# Mutating a nanobody against a Thermoproteota helix-turn-helix protein

The target was a helix-turn-helix type 11 domain-containing protein from Thermoproteota, possibly a single domain of it. The binder was a 123-residue nanobody, numbered here sequentially along its chain.

Target sequence: MLNEKDTHKVDIEERLERLEILLEKVLERISRLERILALNNDETARIASQLVVALALPAIEALEAARRVVAVTSSLEDPVSRSIVEVLADCEPLSISEITRRLRKLRGHASRTTVRKRLQILEKRGIVANIGTTARPLYTLTICIREDGEQNYE

Starting nanobody: QVQLQESGGGLVQAGGSLRVSCAASGRTSSIKAMAWFRQAPGKEREFLAAMFPGGATNYGDSVRGRFTISRDYAKNSVDLQLDGLRPEDTAVYYCAAMVRIRPVGSVGAYAYWGQGTQVTVSS

A model of the two together, with the target as the first chain:
Amino acid sequence: MLNEKDTHKVDIEERLERLEILLEKVLERISRLERILALNNDETARIASQLVVALALPAIEALEAARRVVAVTSSLEDPVSRSIVEVLADCEPLSISEITRRLRKLRGHASRTTVRKRLQILEKRGIVANIGTTARPLYTLTICIREDGEQNYE
Amino acid sequence: QVQLQESGGGLVQAGGSLRVSCAASGRTSSIKAMAWFRQAPGKEREFLAAMFPGGATNYGDSVRGRFTISRDYAKNSVDLQLDGLRPEDTAVYYCAAMVRIRPVGSVGAYAYWGQGTQVTVSS
């Protein structure tokens, strides 16, 4: 049986995902309206639609990042590993140097050596993957790769 | 459907510079990364550089320090600045787009390709 902590986490993940789907549908409808307004040469309505999209995109990105953090961190007890997942949550691949720099901003201190060691552990656990060259690794969350491989409606 | 169009190729003397550009059109929101490759006669396509939307870059070993990838957000284009050109840089330069996050150096990672632009470096 799932304990209360696991059940609560699953509920939050489902609620975050439903919000993301709804926002994406709203964005899609606004984009269709923008195209119709452009055909009618209504500049004021077109600009307003573009502004609504610009405001909605950061919210969708934040919800996607939050969902990834919730999905991945249940098995992570180490605060540095959690912070690495948070830095990678928007699915932008990052070098070890860039991860280290962002961790210094978040935590006040980080070393490349510690970050490299944690990334090796996370990679062995299948949480992160290197998608750069061997000489210049770039890391992303494996959930980001799996999300790209999942089917989207139409 | 993503369409890619390269431009800016041409003939240049050794030691010179050239900028090649790649304009993307169609469903550009599906693009996860843009990259440049080149193919010299009788050789396989070689990875040169990749750029991700947030500005992360990755370079092939043979061209690091001489080539610089950059993004022009206003034109929705990805450019490759070619400096210190040598006759062995003569090749067709290809723009490519990734729609699923995959290793950047693999030709198979890229779903869409441009027709290529010829760069010829004379002695």
């Amino acid at each position: 049986m799932l304990n209360e902590k696991d059940t609560h986490k699953v509920d939050i993940e489902e609620r975050l995902e439903r919000l993301e789907i709804l926002l994406e549908k709203v964005l899609e409808r606004i984009s269709r309206l923008e195209r119709i307004l452009a055909l009618n040469n209504d500049e004021t309505a077109r600009i307003a639609s573009q502004l609504v999209v610009a405001l909605a995109l950061p919210a969708i990105e934040a919800l996607e990042a939050a969902r990834r953090v919730v999905a991945v961190t249940s098995s992570l007890e180490d605060p540095v590993s959690r912070s690495i997942v948070e830095v990678l949550a928007d699915c932008e691949p990052l070098s070890i140097s860039e991860i280290t720099r962002r961790l210094r901003k978040l935590r006040g201190h980080a070393s490349r050596t510690t970050v490299r060691k944690r990334l090796q552990i996370l990679e062995k656990r299948g949480i992160v993957a290197n998608i750069g060259t061997t000489a210049r690794p770039l890391y992303t969350l494996t959930i980001c790769i799996r999300e790209d491989g999942e089917q989207n409606y139409e | 459907q993503v369409q890619l169009q390269e431009s800016g190729g041409g003939l240049v003397q050794a030691g010179g510079s050239l900028r090649v550009s790649c304009a993307a059109s169609g469903r550009t929101s599906s693009i996860k990364a843009m990259a440049w490759f080149r193919q010299a006669p009788g050789k396989e396509r070689e990875f040169l550089a990749a750029m991700f939307p947030g500005g992360a870059t990755n370079y092939g070993d043979s061209v690091r320090g001489r080539f610089t990838i950059s993004r022009d957000y206003a034109k929705n284009s990805v450019d490759l600045q070619l400096d210190g050109l040598r006759p062995e840089d003569t090749a067709v330069y290809y723009c490519a787009a990734m729609v699923r996050i995959r290793p950047v150096g693999s030709v198979g990672a890229y779903a869409y390709w441009g027709q290529g632009t010829q760069v010829t470096v004379s002695s």

The site on the target combined acidic E92 and D148, nonpolar P93, I131 and L138, and a loop carrying T133 and R136. All structures and binding changes came from a model's prediction of each variant's interface, not from measurement. Each variant was built on the working design, the best so far, and compared with it.

## N58->Q

The thing to know about N58->Q is that it greatly weakened predicted binding. In CDR2, N58 had hydrogen-bonded to the backbone of target T133 and R136 and rested against L138. The longer glutamine may have fitted that spacing poorly, but no reliable complex emerged to inspect.

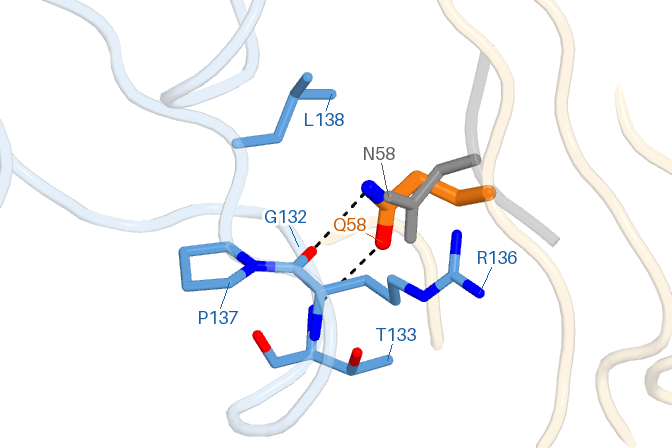
N58->Q near target T133, R136 and L138, with the old side chain gray, the new one orange and target residues blue. Dashes in these pictures mark polar contacts in a single prediction; some don't hold up in repeat predictions, and the text doesn't count them.

## Y59->K/R102->L/P103->G

Against the working design, Y59->K/R102->L/P103->G was predicted to make a far poorer binder. Y59 in CDR2 had only grazed target T133, as R102 and P103 in CDR3 had grazed I131. The variant's placement was uncertain, and such light contacts did not explain the loss.

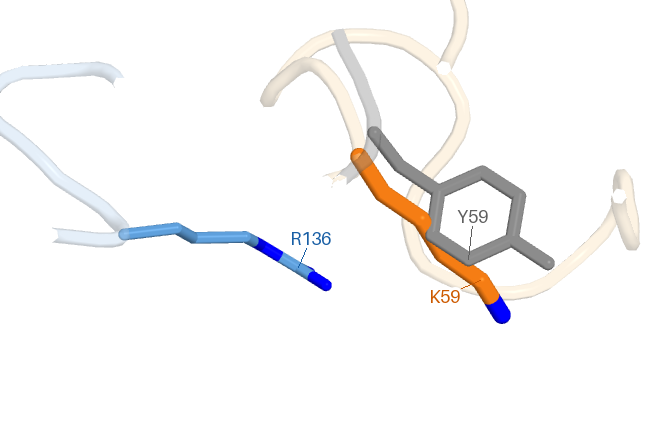
Y59->K beside target R136.

## I101->K

The I101->K variant was judged far worse in modelled binding. In CDR3, I101 had lain against target I131, with a backbone hydrogen bond to D148. With lysine there, this design had no dependable binding position, leaving the cause unclear.

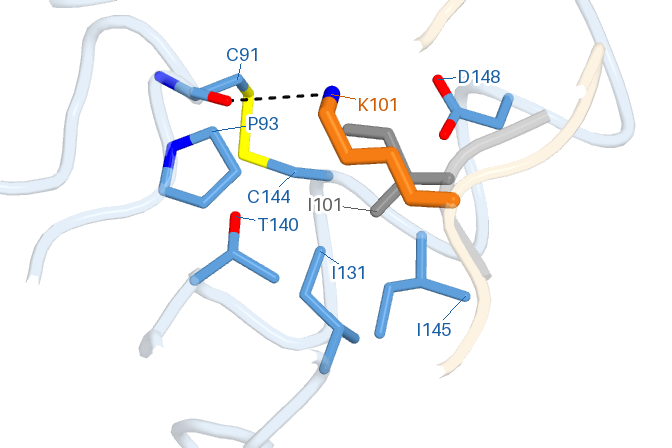
I101->K among target residues including P93, I131 and D148.

## G54->N/R100->Y/I101->G

G54->N/R100->Y/I101->G sharply weakened the predicted interaction. G54 in CDR2 had made a backbone hydrogen bond to target E92, while R100 in CDR3 had leaned on D148. Glycine removed the side chain that I101 had set against target I131, but the complex was too uncertain to apportion blame.

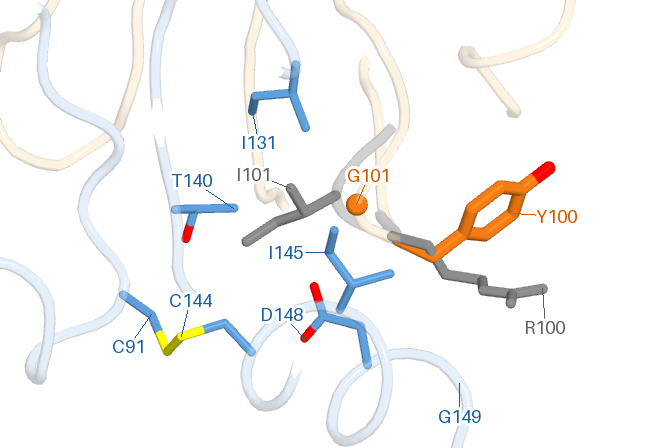
I101->G/R100->Y laid onto the earlier design's pose, near target I131, C144 and D148.

## P53->E/I101->R/V104->K

P53->E/I101->R/V104->K was expected to leave a much poorer binder. P53 in CDR2 had brushed target E92, and V104 in CDR3 had touched G132 and bonded backbone to backbone with I131. Three nonpolar residues became charged at once, and no trustworthy arrangement showed which mattered.

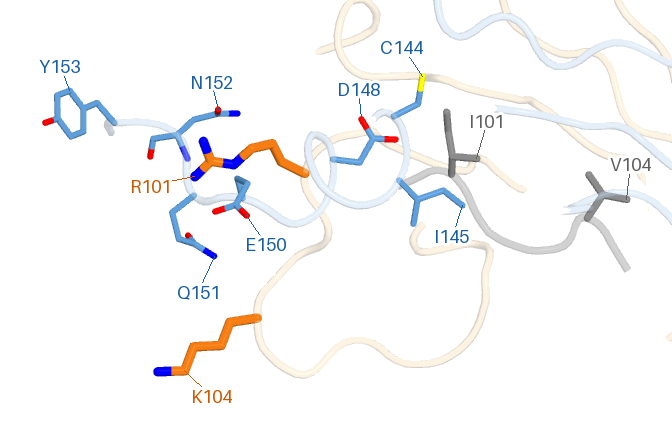
I101->R/V104->K laid onto the earlier design's pose, near target I145, D148 and N152.

## P103->I

The P103->I variant came out worse in predicted binding. Isoleucine packed against target I131, which proline had only skimmed. However, binder I101 lost its own packing there, and framework F47 left target T133, suggesting that the new contact came at the expense of others.

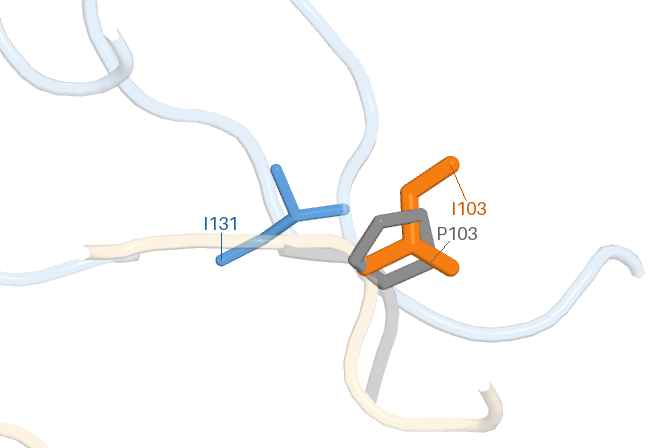
P103->I beside target I131.

## I101->V

I101->V weakened the modelled interaction. The smaller valine kept both contacts, with target I131 and D148, and binder V104 gained packing on I131. Binder G54 lost its hydrogen bond to target E92, so the cost may have arisen in CDR2.

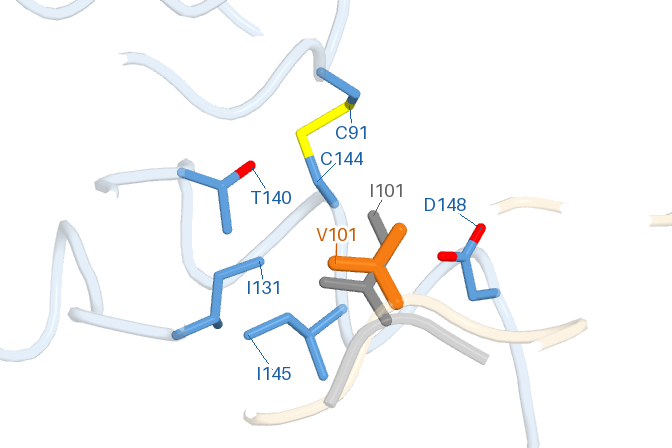
I101->V near target I131, I145 and D148.

## G55->D/R100->E/I101->L

G55->D/R100->E/I101->L was predicted to give a poorer binder. L101 packed against target P93 and I131 but lacked the backbone bond to D148, and E100 left D148 for a faint contact with R146. In CDR2, D55 lost glycine's slight touch on target E92, and G54 lost its bond there. Adding acids near an acidic surface plausibly hurt, though no mutation was isolated.

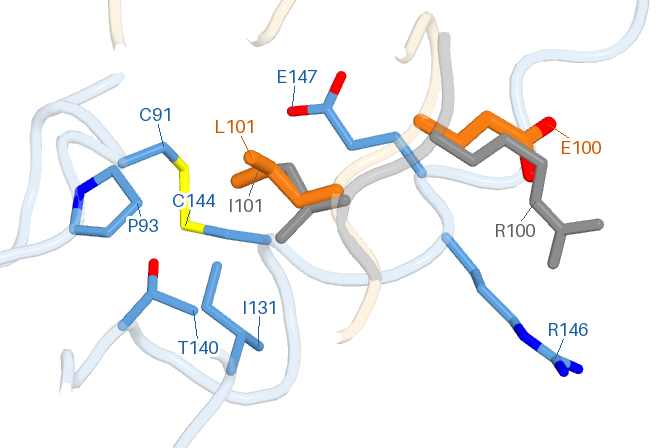
I101->L/R100->E near target P93, I131 and R146.

## N58->G/R100->N/V104->I

The N58->G/R100->N/V104->I variant was judged about equivalent in computed binding. G58 gave up asparagine's hydrogen bonds, N100 stayed against target D148, and I104 kept its backbone bond to I131 while adding packing there. Binder F47, F52 and I101 each lost some packing. Gains and losses may have cancelled.

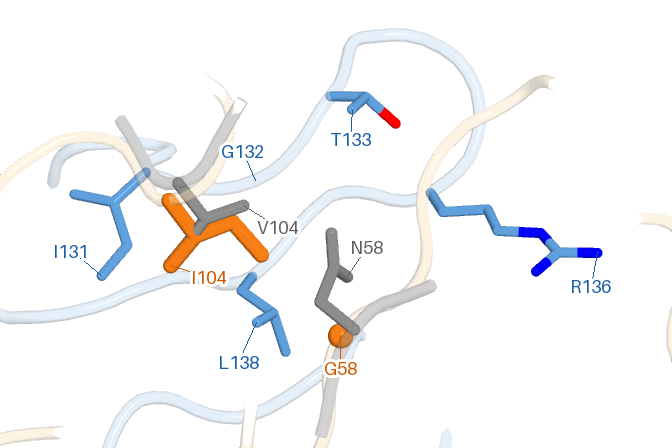
V104->I/N58->G near target I131, T133, R136 and L138.

## G55->F

G55->F reduced predicted binding. Like glycine, phenylalanine made only marginal contact with target E92, so the contacts offered no explanation.

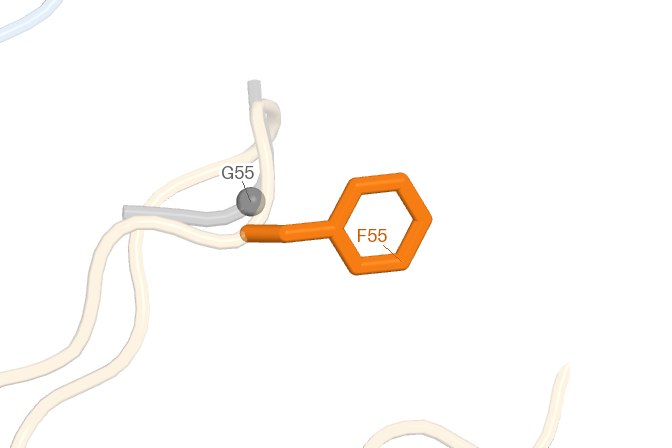
G55->F, with no target residue close enough to be drawn.

## G54->K

Against the working design, G54->K was predicted to make a better binder. Lysine kept the backbone hydrogen bond to target E92, packed against that residue and formed a salt bridge with D90. A long, positive side chain apparently suited this acidic loop. K54 was carried forward.

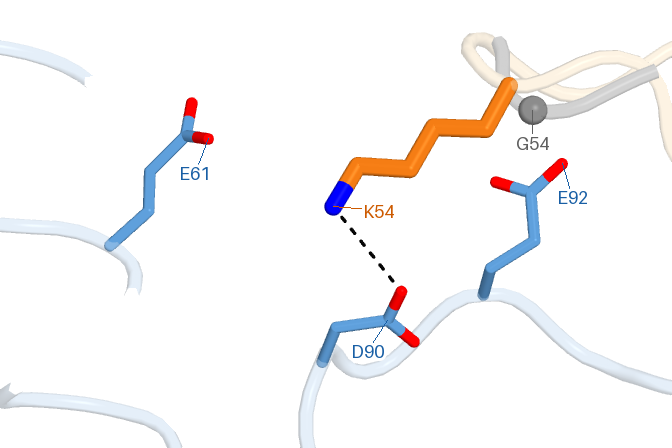
G54->K near target E61, D90 and E92.

## N58->Q with K54 in place

This N58->Q variant was judged worse in modelled binding. Glutamine still reached target L138 and the backbone of R136, but lost the hydrogen bond to T133. Binder F47 also left T133, so a looser hold on that loop was the likely cost.

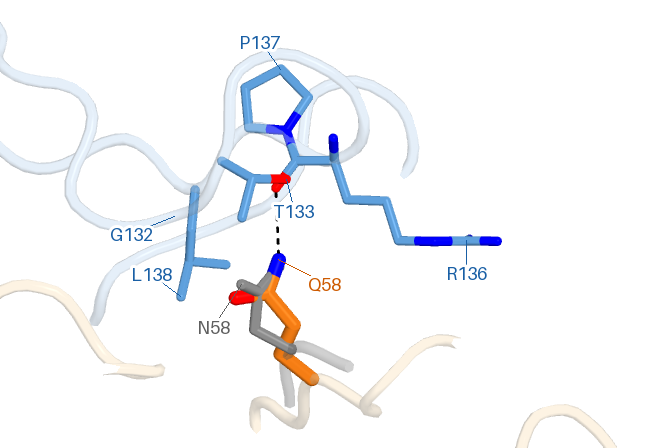
N58->Q near target T133, R136 and L138.

## I101->K with K54 in place

The thing to know about I101->K here is that it strengthened the predicted interaction. Isoleucine had packed against target I131 and I145. Lysine lay along P93 and I131 and made both a backbone hydrogen bond and a salt bridge to D148. Binder K32 in CDR1 gained a hydrogen bond to target Q151, and V99 in CDR3 met N152.

The same mutation had fared very badly without K54, which perhaps anchored the complex enough for a second lysine to settle. K101 joined the working design.

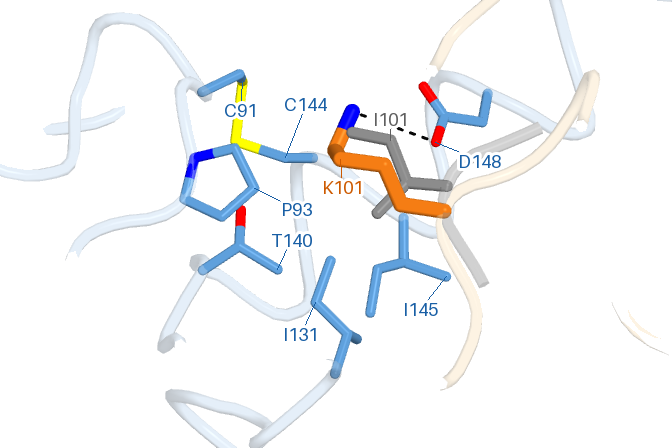
I101->K near target P93, I131, I145 and D148.

## P103->I with K54 and K101 in place

P103->I was expected to leave a far poorer binder. Proline's light contacts with target N130 and I131 became firmer packing on I131. Yet binder N58 lost its bond to target T133, and V99 parted from N152. Replacing the rigid proline may have shifted how the nanobody sat.

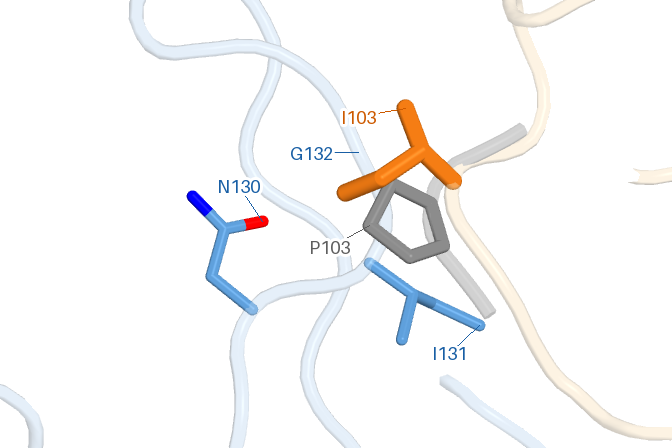
P103->I near target N130, I131 and G132.

## N58->Q/P103->I/G108->E

The N58->Q/P103->I/G108->E variant came out worse in predicted binding. Q58 again missed target T133 and I103 again packed against I131, while CDR3 position 108 made no lasting contact with either side chain. Binder F47, V99 and V104 lost packing on target T133, N152 and G132, respectively, which probably outweighed the gain.

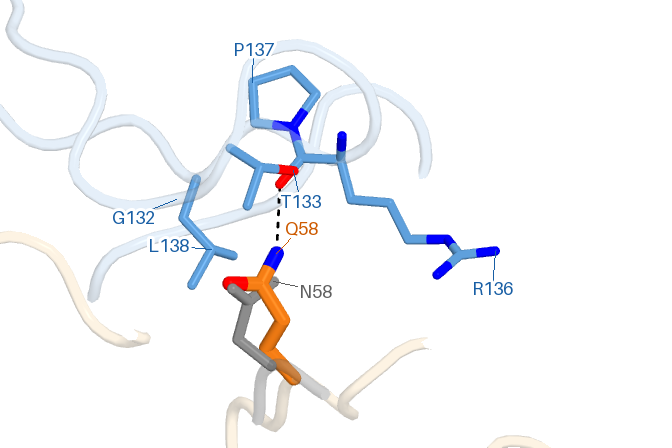
N58->Q near target G132, T133, R136 and L138.

## A56->T/N58->Q/P103->I

A56->T/N58->Q/P103->I strengthened the modelled interaction. In CDR2, T56 kept alanine's packing and backbone bond with target E92. It added hydrogen bonds to E92 and the backbone of P93, plus packing on L138. Q58 and I103 behaved as before.

Elsewhere, binder K54 formed a salt bridge with target E61 and packed against D90, and V104 shifted its packing from G132 to I131. Binder F47 and F52 lost contact with target T133 and L138, respectively. Threonine, offering both a hydroxyl and a methyl, was the likeliest source of the gain, but it was never tested alone. All three mutations were kept.

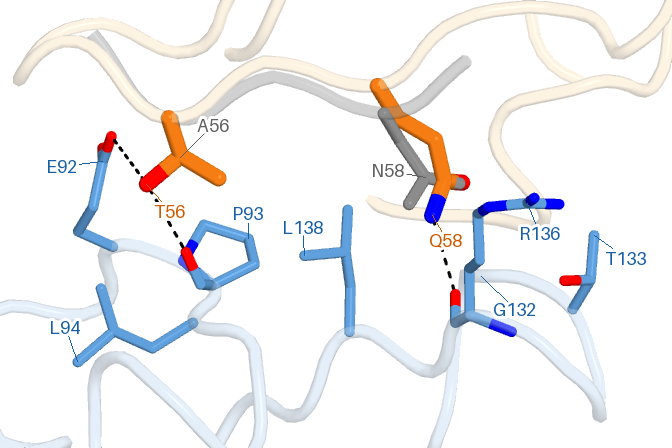
N58->Q/A56->T near target E92, P93, R136 and L138.

## K54->M

K54->M was predicted to make a much poorer binder. Methionine preserved the packing on target D90 and E92 and the backbone bond to E92, but lost the salt bridge to E61. Since the two side chains are similar in size, this pointed to charge as lysine's main contribution.

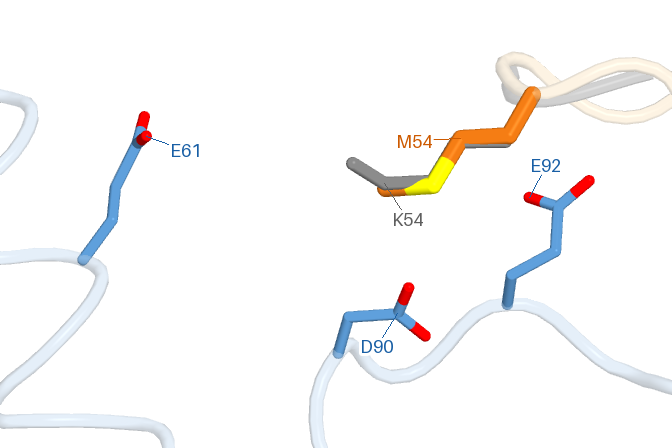
K54->M near target E61, D90 and E92.

## The final design and what the target wants

The best design carried G54->K/A56->T/N58->Q/I101->K/P103->I. Its interface was confidently modelled, and its predicted binding was far better than the starting nanobody's.

Final nanobody: QVQLQESGGGLVQAGGSLRVSCAASGRTSSIKAMAWFRQAPGKEREFLAAMFPKGTTQYGDSVRGRFTISRDYAKNSVDLQLDGLRPEDTAVYYCAAMVRKRIVGSVGAYAYWGQGTQVTVSS

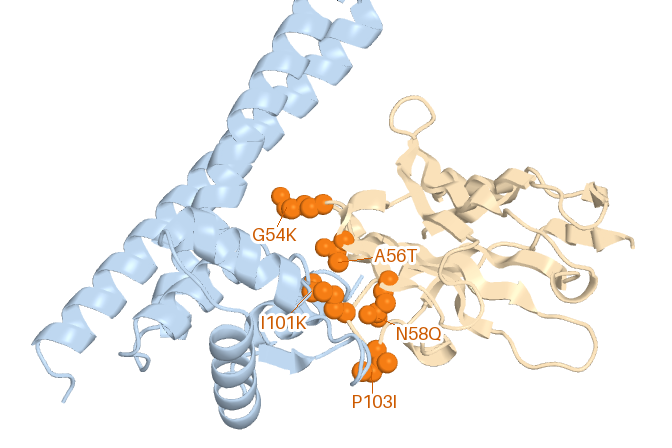
The final complex, with the target pale blue, the binder pale orange and side chains that differ from the start as orange spheres.

The predictions favored positive charge facing two acidic regions of the target. Binder K54 served E61, D90 and E92, while K32 and K101 paired with D148. Lysine at 101, whose carbon chain also lay against target P93, I131, T140 and C144, helped only once K54 was present.

Between those regions, the models favored a small hydroxyl-bearing residue at binder position 56, beside target E92 and P93. Nonpolar F52 and V104 covered target I131, with V104 also bonding to its backbone. Target R136 was held through its backbone by binder Q58 and through a salt bridge by framework D61.

The predictions argued against neutralizing binder position 54, putting a bulky ring at 55 or trimming 101 to valine and, less certainly, against adding acids near the target's own. Q58 and I103 were each unfavorable alone and were retained only alongside T56, so neither was supported as a mutation to copy by itself.